Side-chain swaps in a minibinder against a SnoaL-like protein

The target was a SnoaL-like protein from Gammaproteobacteria: MRIDQVEPQNEAQREQLRLVRHWEQTYNTDVGRLVRECYAPDAHLCFNSAEVRGHEQLLRVCEGVFGACPTRRMRVDHVHFSGVDTVILEAAILDLAQPEFYSPFCTILTVRDGRIATDRTYLEPTRWPGLAGAVAHVSPGGLGRKDP

The starting design was a helical minibinder of 93 residues: MRRLFRRIRRRLRRLQRRAFDNPEAFAAVMFAIILAEQALRRAERGEPLGNVEIQAAIEALELIDRIAEQYPDDEDAREIRRIIREIIRRLRQ

The two are predicted to dock like this:
């Protein structure tokens, strides 16, 4: 369901949608708040095959990608609920300096205690400016595309 | 070709809401559709599309077909399979 048409059916879904909107907003305004307010302290993230764990590593990755592309923005397009704790997102990285830039991706979030506990993202590595360099320090295997 | 990809995405989202509650498979399949469509849009703009990119798109679509096969009585799953076969046929021309 498109994010502007989603109608949560219960309290868990309502809280998950609020978290997704806050995640989008803080990504686009303040990555320090994104990390502190949206992610569990022990969050485990996968960008394709690259693994990132905890706030310190995630903040470094976020600072790296925004350092490479300060005008990057994220937009959530579709939200899908699964079970009691899982949200699946269709989203894209945009670039305000390059209106034609469009990098769609899909993300699975699990939510625990109002925070993202796990974050698995399928993305096209050549269309995420700065991500390969940013994850090289924390995940030696790199970004490799994760096949479904 | 873009119309076919929009129809698959719409059908897959409906299938997920009703029967296909596998978040990992849904995300992987949706992303595979995105990749296949992007490759074809590049080809429509005259950008070169190598055999490797074409084969990767076909393999992604075949994965989607195998997942839809698990729901043989679901109308959206059947339509997904029909559309995927048409897209693969056009890619192999």
């Amino acid at each position: 369901m498109r994010i502007d048409q989603v109608e949560p059916q219960n309290e868990a879904q309502r809280e998950q949608l609020r978290l997704v909107r806050h995640w989008e907003q803080t990504y686009n305004t303040d990555v320090g708040r994104l990390v502190r307010e949206c992610y569990a302290p022990d969050a485990h993230l996968c960008f394709n095959s690259a693994e990132v764990r905890g706030h310190e590593q995630l903040l470094r990755v976020c600072e790296g990608v925004f350092g490479a592309c300060p005008t990057r923005r994220m937009r959530v397009d579709h939200v899908h609920f699964s079970g009691v704790d899982t949200v699946i997102l269709e989203a894209a990285i945009l670039d305000l300096a390059q209106p034609e830039f469009y990098s769609p991706f899909c993300t699975i979030l699990t939510v625990r205690d109002g925070r993202i506990a796990t974050d698995r993202t399928y993305l096209e590595p050549t269309r995420w400016p700065g991500l390969a360099g940013a994850v090289a320090h924390v995940s030696p295997g790199g970004l490799g595309r994760k096949d479904p | 070709m873009r119309r076919l990809f929009r129809r698959i995405r719409r059908r897959l989202r409906r299938l997920q809401r009703r029967a296909f509650d596998n978040p990992e498979a849904f995300a992987a399949v949706m992303f595979a559709i995105i990749l296949a469509e992007q490759a074809l849009r590049r080809a429509e703009r005259g950008e070169p599309l190598g055999n490797v990119e074409i084969q990767a798109a076909i393999e992604a679509l075949e994965l989607i077909d195998r997942i839809a096969e698990q729901y043989p009585d679901d109308e959206d799953a059947r339509e997904i399979r029909r559309i995927i076969r048409e897209i693969i046929r056009r890619l192999r021309q």

The site lay across the target's strands and adjoining loops, where hydrophobic I88, F105, C106 and I108 sat among polar residues such as H80, E90 and E124. The binder laid its second helix on this surface, while R13 on its first helix formed a salt bridge with target E90. Below, target residues are labelled as such, and all others are the binder's. All structures and binding changes were computed from predicted interfaces, not measured.

In the first round, the M30F variant was predicted to bind far less tightly than the starting design. M30 had rested against target E90 and C106, and with phenylalanine no reliable binding arrangement emerged. A rigid ring may fit poorly where methionine can bend.

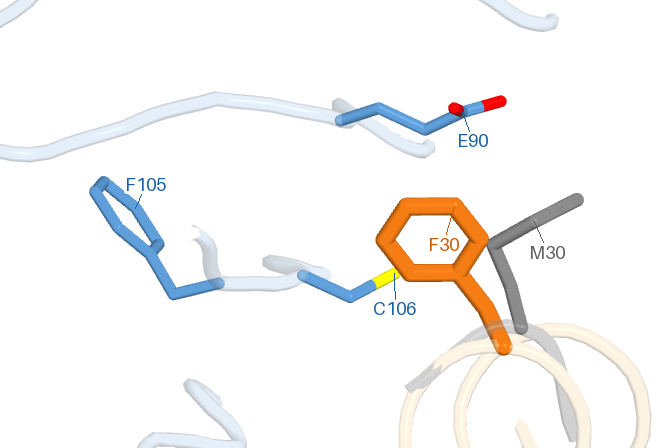
M30F is shown with the old side chain in gray, the new in orange, and target E90, F105 and C106 in blue. Throughout, dashed lines are the polar contacts of just the one model drawn; the description keeps to bonds found in a majority of the models.

The computed effect of A27M was a large reduction in binding. A27 lay against target I108 and Y122, and the variant could not be placed with confidence, suggesting little room for a long side chain.

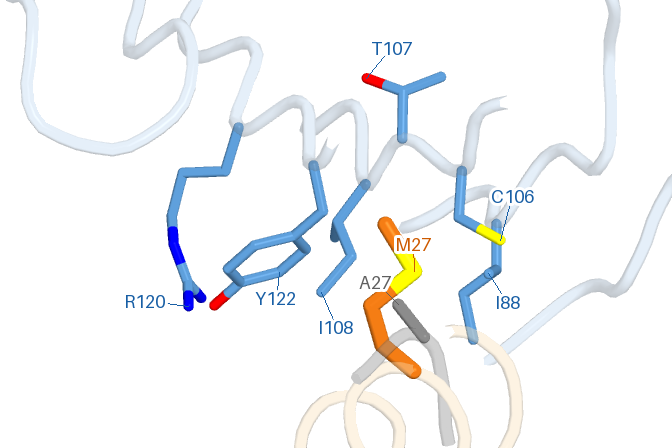
A27M is shown near target I88, I108 and Y122.

Introducing E24S with A28K brought a steep decline in predicted binding. Serine gave up E24's salt bridge to target R120 and hydrogen bond to target Y122, and D21 lost its hydrogen bond to target S82. K28 reached target D147 and hydrogen-bonded to the backbone of target P148. Neither swap could be blamed alone.

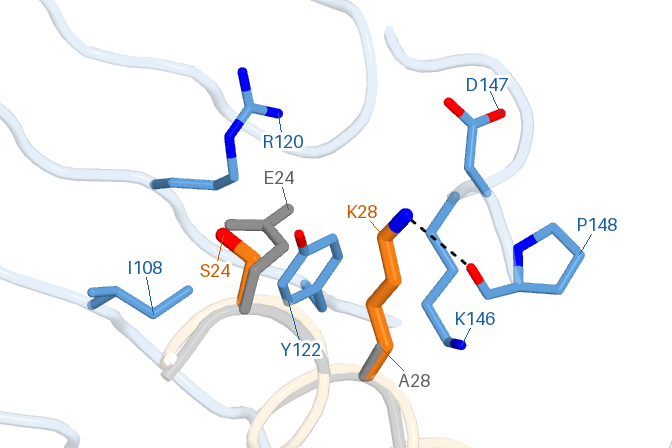
E24S and A28K are shown near target R120, Y122, D147 and P148.

For F31G, the prediction was favorable, and this variant replaced the starting design as the current lead. F31 had touched target F105, C106, Y122, L123 and E124, whereas glycine only grazed the surface. Polar contacts from Q16, D21 and E24 also disappeared. These losses do not explain the gain, although removing the ring may have let the helix settle more comfortably.

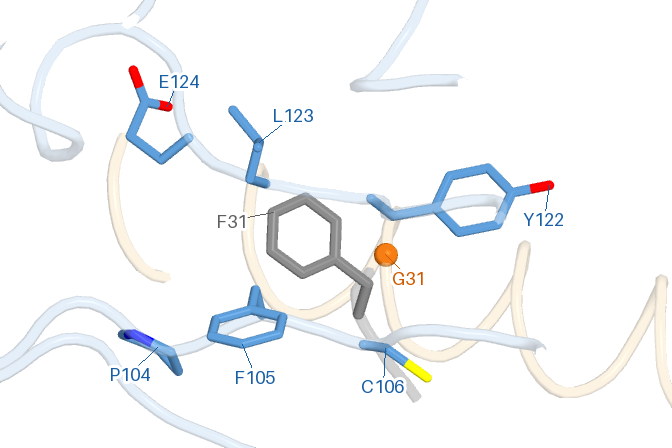
F31G is shown near target F105, C106 and Y122.

With G31 in place, the M30F variant was expected to bind far more weakly than the current lead. Methionine's packing against target E90 and C106 again gave way to an uncertain complex, so the space opened next door apparently did not help.

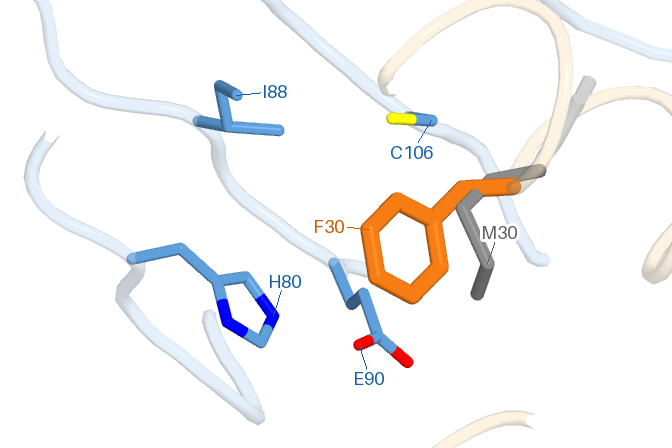
M30F is shown near target H80, I88, E90 and C106.

The modelled effect of A27V, judged against the current lead, was a large reduction in binding. Alanine had fitted against target I108 and Y122, but valine yielded no dependable structure. Even a small branched side chain seemed to crowd this spot.

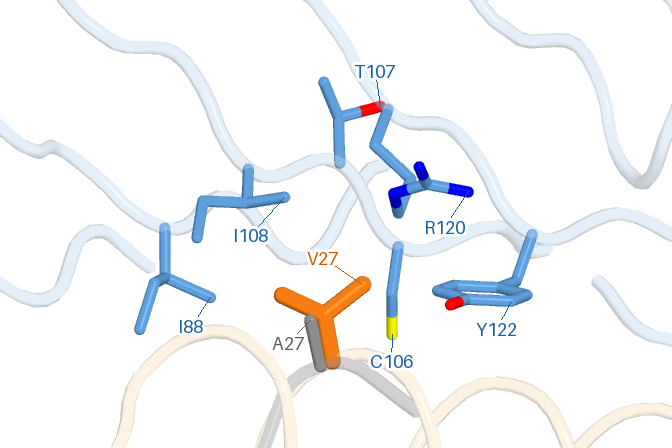
A27V is shown near target C106, I108 and Y122.

Introducing A28E and Q38E together improved predicted binding, and both were carried forward. Position 28 stayed against target Y122, while position 38 kept its contact with target E124 and added a salt bridge to target R127. That bridge may have outweighed the repulsion the glutamates faced from target D147 and E124, though neither swap was tested alone.

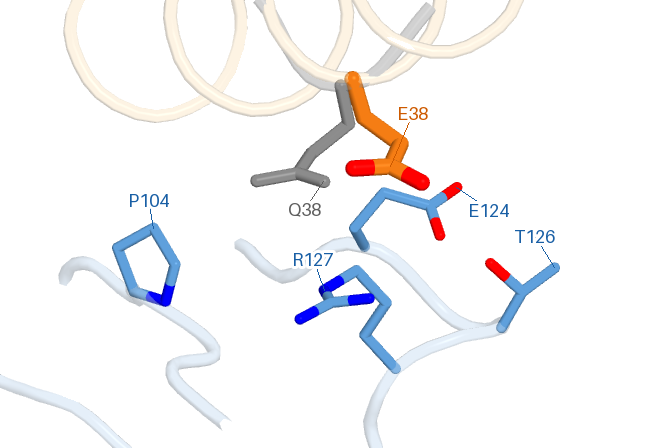
Q38E is shown near target P104, E124 and R127.

The forecast for F26L with I34E was strongly unfavorable. F26 had covered target H80 and I88, and I34 had met target P104 and F105, but the variant had no trustworthy placement. Shrinking the first contact or putting a charge into the second, nonpolar one could each have been costly.

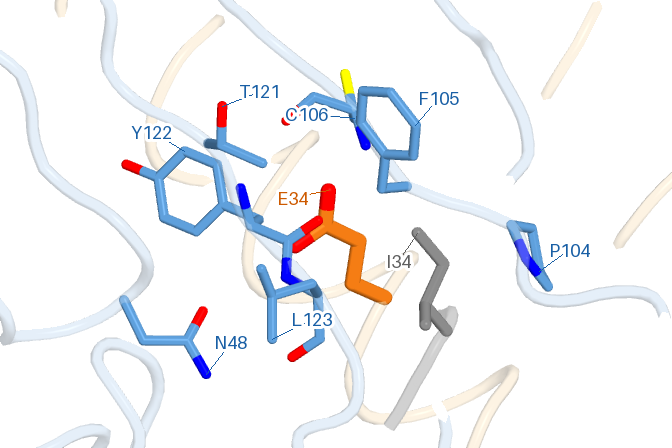
I34E is laid onto the earlier design's pose, near target P104 and F105.

The variant carrying G31F and L63I was predicted to bind far less tightly than the current lead. The restored ring met target F105, C106, Y122 and L123, and I63 on the third helix newly reached target P148. The binder shifted, however, and P23, I34 and L35 each lost a contact. This agreed with the earlier benefit of removing F31, although L63I may have contributed.

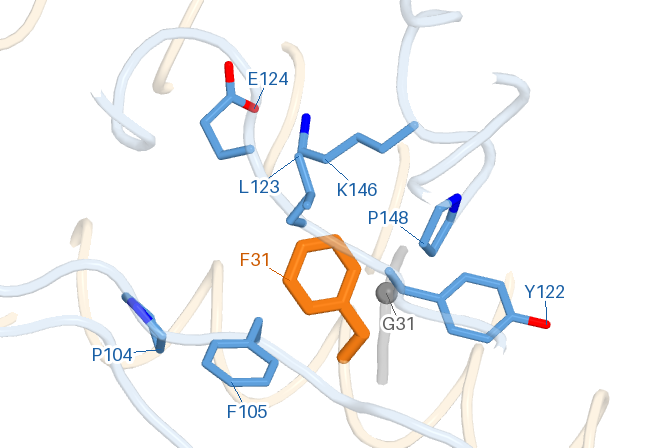
G31F is shown near target F105, Y122 and L123.

The computed effect of A27M with E28S was a sharp reduction in binding. Both original residues had touched target Y122, and their replacements left the complex poorly defined. A27M had already fared badly alone, making crowding at position 27 the likelier cause.

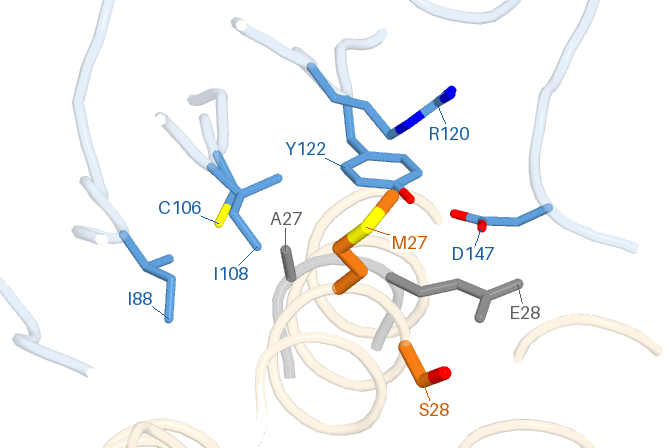
A27M and E28S are laid onto the earlier design's pose, near target I108, Y122 and D147.

Introducing E28Y and E38W produced a large decline in expected binding. E28 had lain against target Y122 and E38 had paired with target R127, but no credible arrangement was found for the two aromatics. Added bulk, lost charge or both may have been responsible.

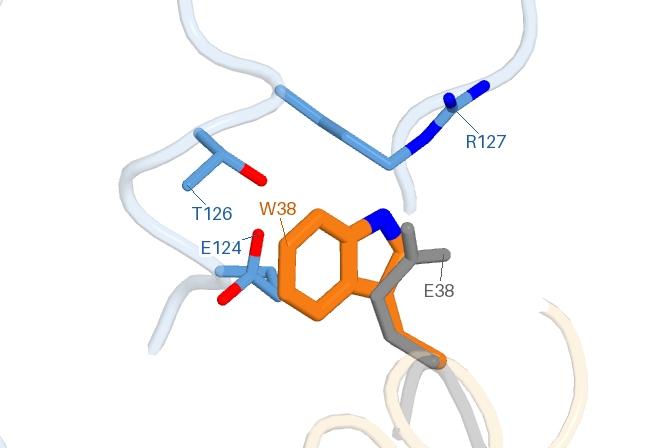
E38W is laid onto the earlier design's pose, near target E124, T126 and R127.

For R13Q with G31N, the prediction was heavily unfavorable. R13 had lain across target H78 and H80 and paired with target E90, whereas the shorter, neutral glutamine only brushed target H80. N31 pressed on target Y122, and the binder moved. A new salt bridge from R9 to target E90 evidently did not compensate.

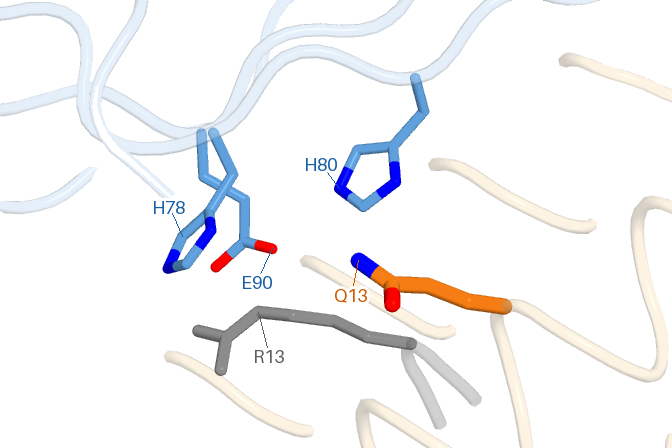
R13Q is shown near target H78, H80 and E90.

The variant with E24T and G31W was expected to bind much more weakly than the current lead. Threonine largely withdrew from target I108, while tryptophan filled the gap beside target Y122, L123 and E124. M30, I34 and L35 each lost a contact, as though the ring propped the helix away, but the two swaps were not separated.

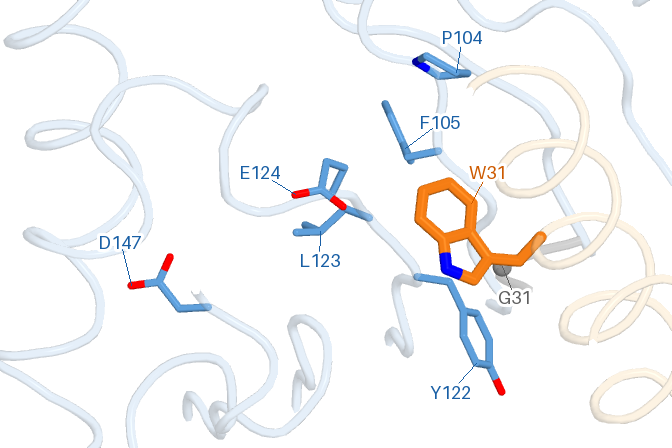
G31W is shown near target Y122, L123 and E124.

The modelled effect of M30F, now alongside E28 and E38, was a large reduction in binding. This time the ring sat against target E90 and C106, just as methionine had, and Q16 gained a contact with target H80. The contacts did not explain the loss.

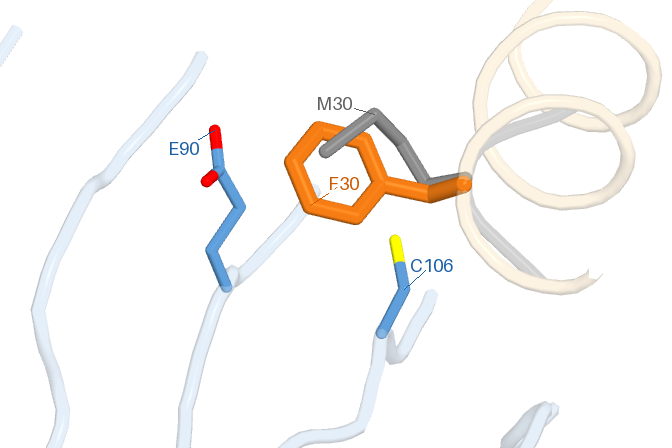
M30F is shown near target E90 and C106.

Introducing A27V into the same lead lowered predicted binding. Valine kept alanine's partners and added target C106 and T107, while P23 parted from target T86. The extra contacts may have reflected crowding more than a better fit.

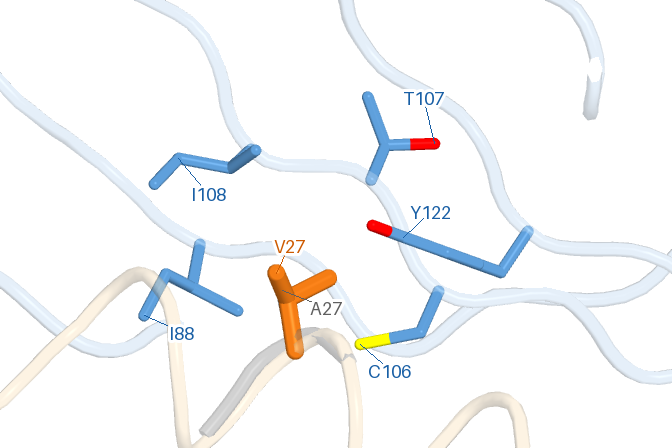
A27V is shown near target C106, T107, I108 and Y122.

The forecast for A32S was unfavorable. Alanine had made no consistent contact, whereas serine hydrogen-bonded to target R145, which also formed a salt bridge with E28. These gains left the decline unexplained, though serine's weaker preference for helices may have mattered.

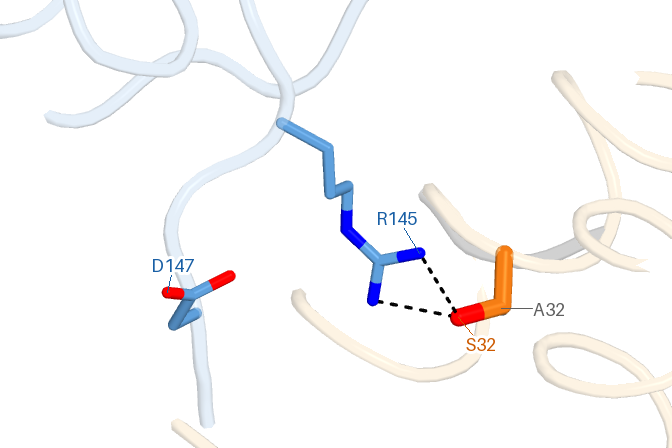
A32S is shown near target R145 and D147.

The I34M variant was predicted to bind more tightly than the current lead, and it took over. Methionine retained target P104 and F105 and extended to target E90, probably helped by its longer, unbranched chain. R9 gained a salt bridge to target E90, Q16 recovered its hydrogen bond to the backbone of target F81, and A27 met target I88. E38 left the like charge of target E124 and stopped packing against target R127.

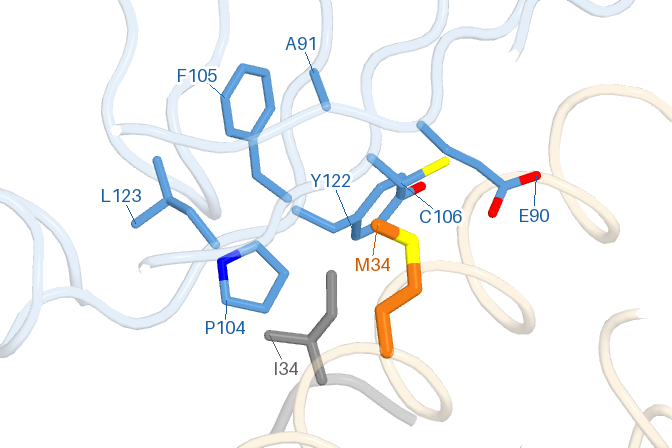
I34M is shown near target E90, P104 and F105.

The computed effect of P23I, judged against this new lead, was a large reduction in binding. Proline had sat against target S82 and T86, whereas isoleucine turned to target I88 and I108, and the contacts just gained by R9, Q16 and A27 vanished. Proline, which suits the first turn of a helix, may have helped position this one.

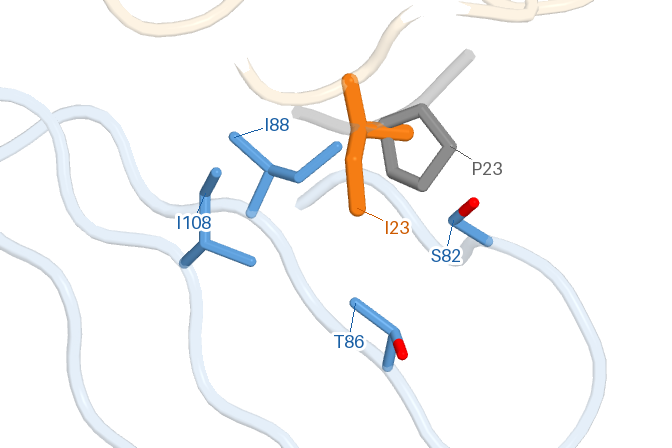
P23I is shown near target S82, T86, I88 and I108.

The best design overall carried A28E, F31G, I34M and Q38E, and was predicted to bind far better than the start, with a confidently modelled interface: MRRLFRRIRRRLRRLQRRAFDNPEAFAEVMGAIMLAEEALRRAERGEPLGNVEIQAAIEALELIDRIAEQYPDDEDAREIRRIIREIIRRLRQ

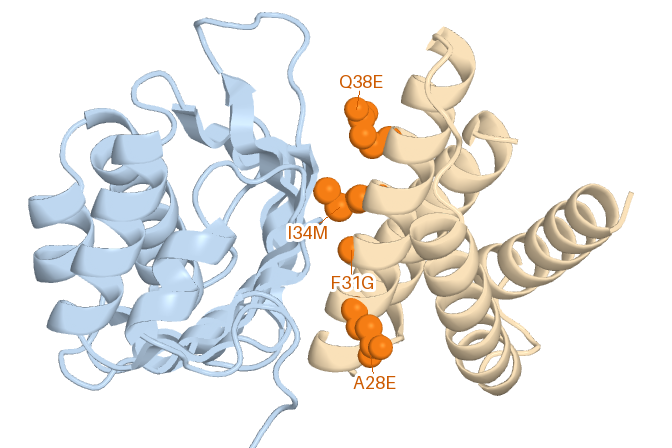
The final complex is shown with the target in pale blue, the binder in pale orange, and side chains that differ from the start as orange spheres.

Taken together, the predictions favored a second helix lying close against the target's strands. Its core was P23 against target S82 and T86, F26 against target H80 and I88, a small A27 against target I88, I108 and Y122, and flexible methionines at 30 and 34 spanning target E90 and P104 to C106. Glycine was the best residue tried at 31. Around this core, the favored design paired R9 and R13 with target E90 and kept glutamates at 24, 28 and 38, although those glutamates, R13 and F26 were varied only in paired swaps, and R9 not at all. The predictions argued against enlarging position 27 or 31, an aromatic ring at 30, isoleucine at 23 and serine at 32. On this surface, they appeared to reward a side chain's fit more than the number of target residues it touched.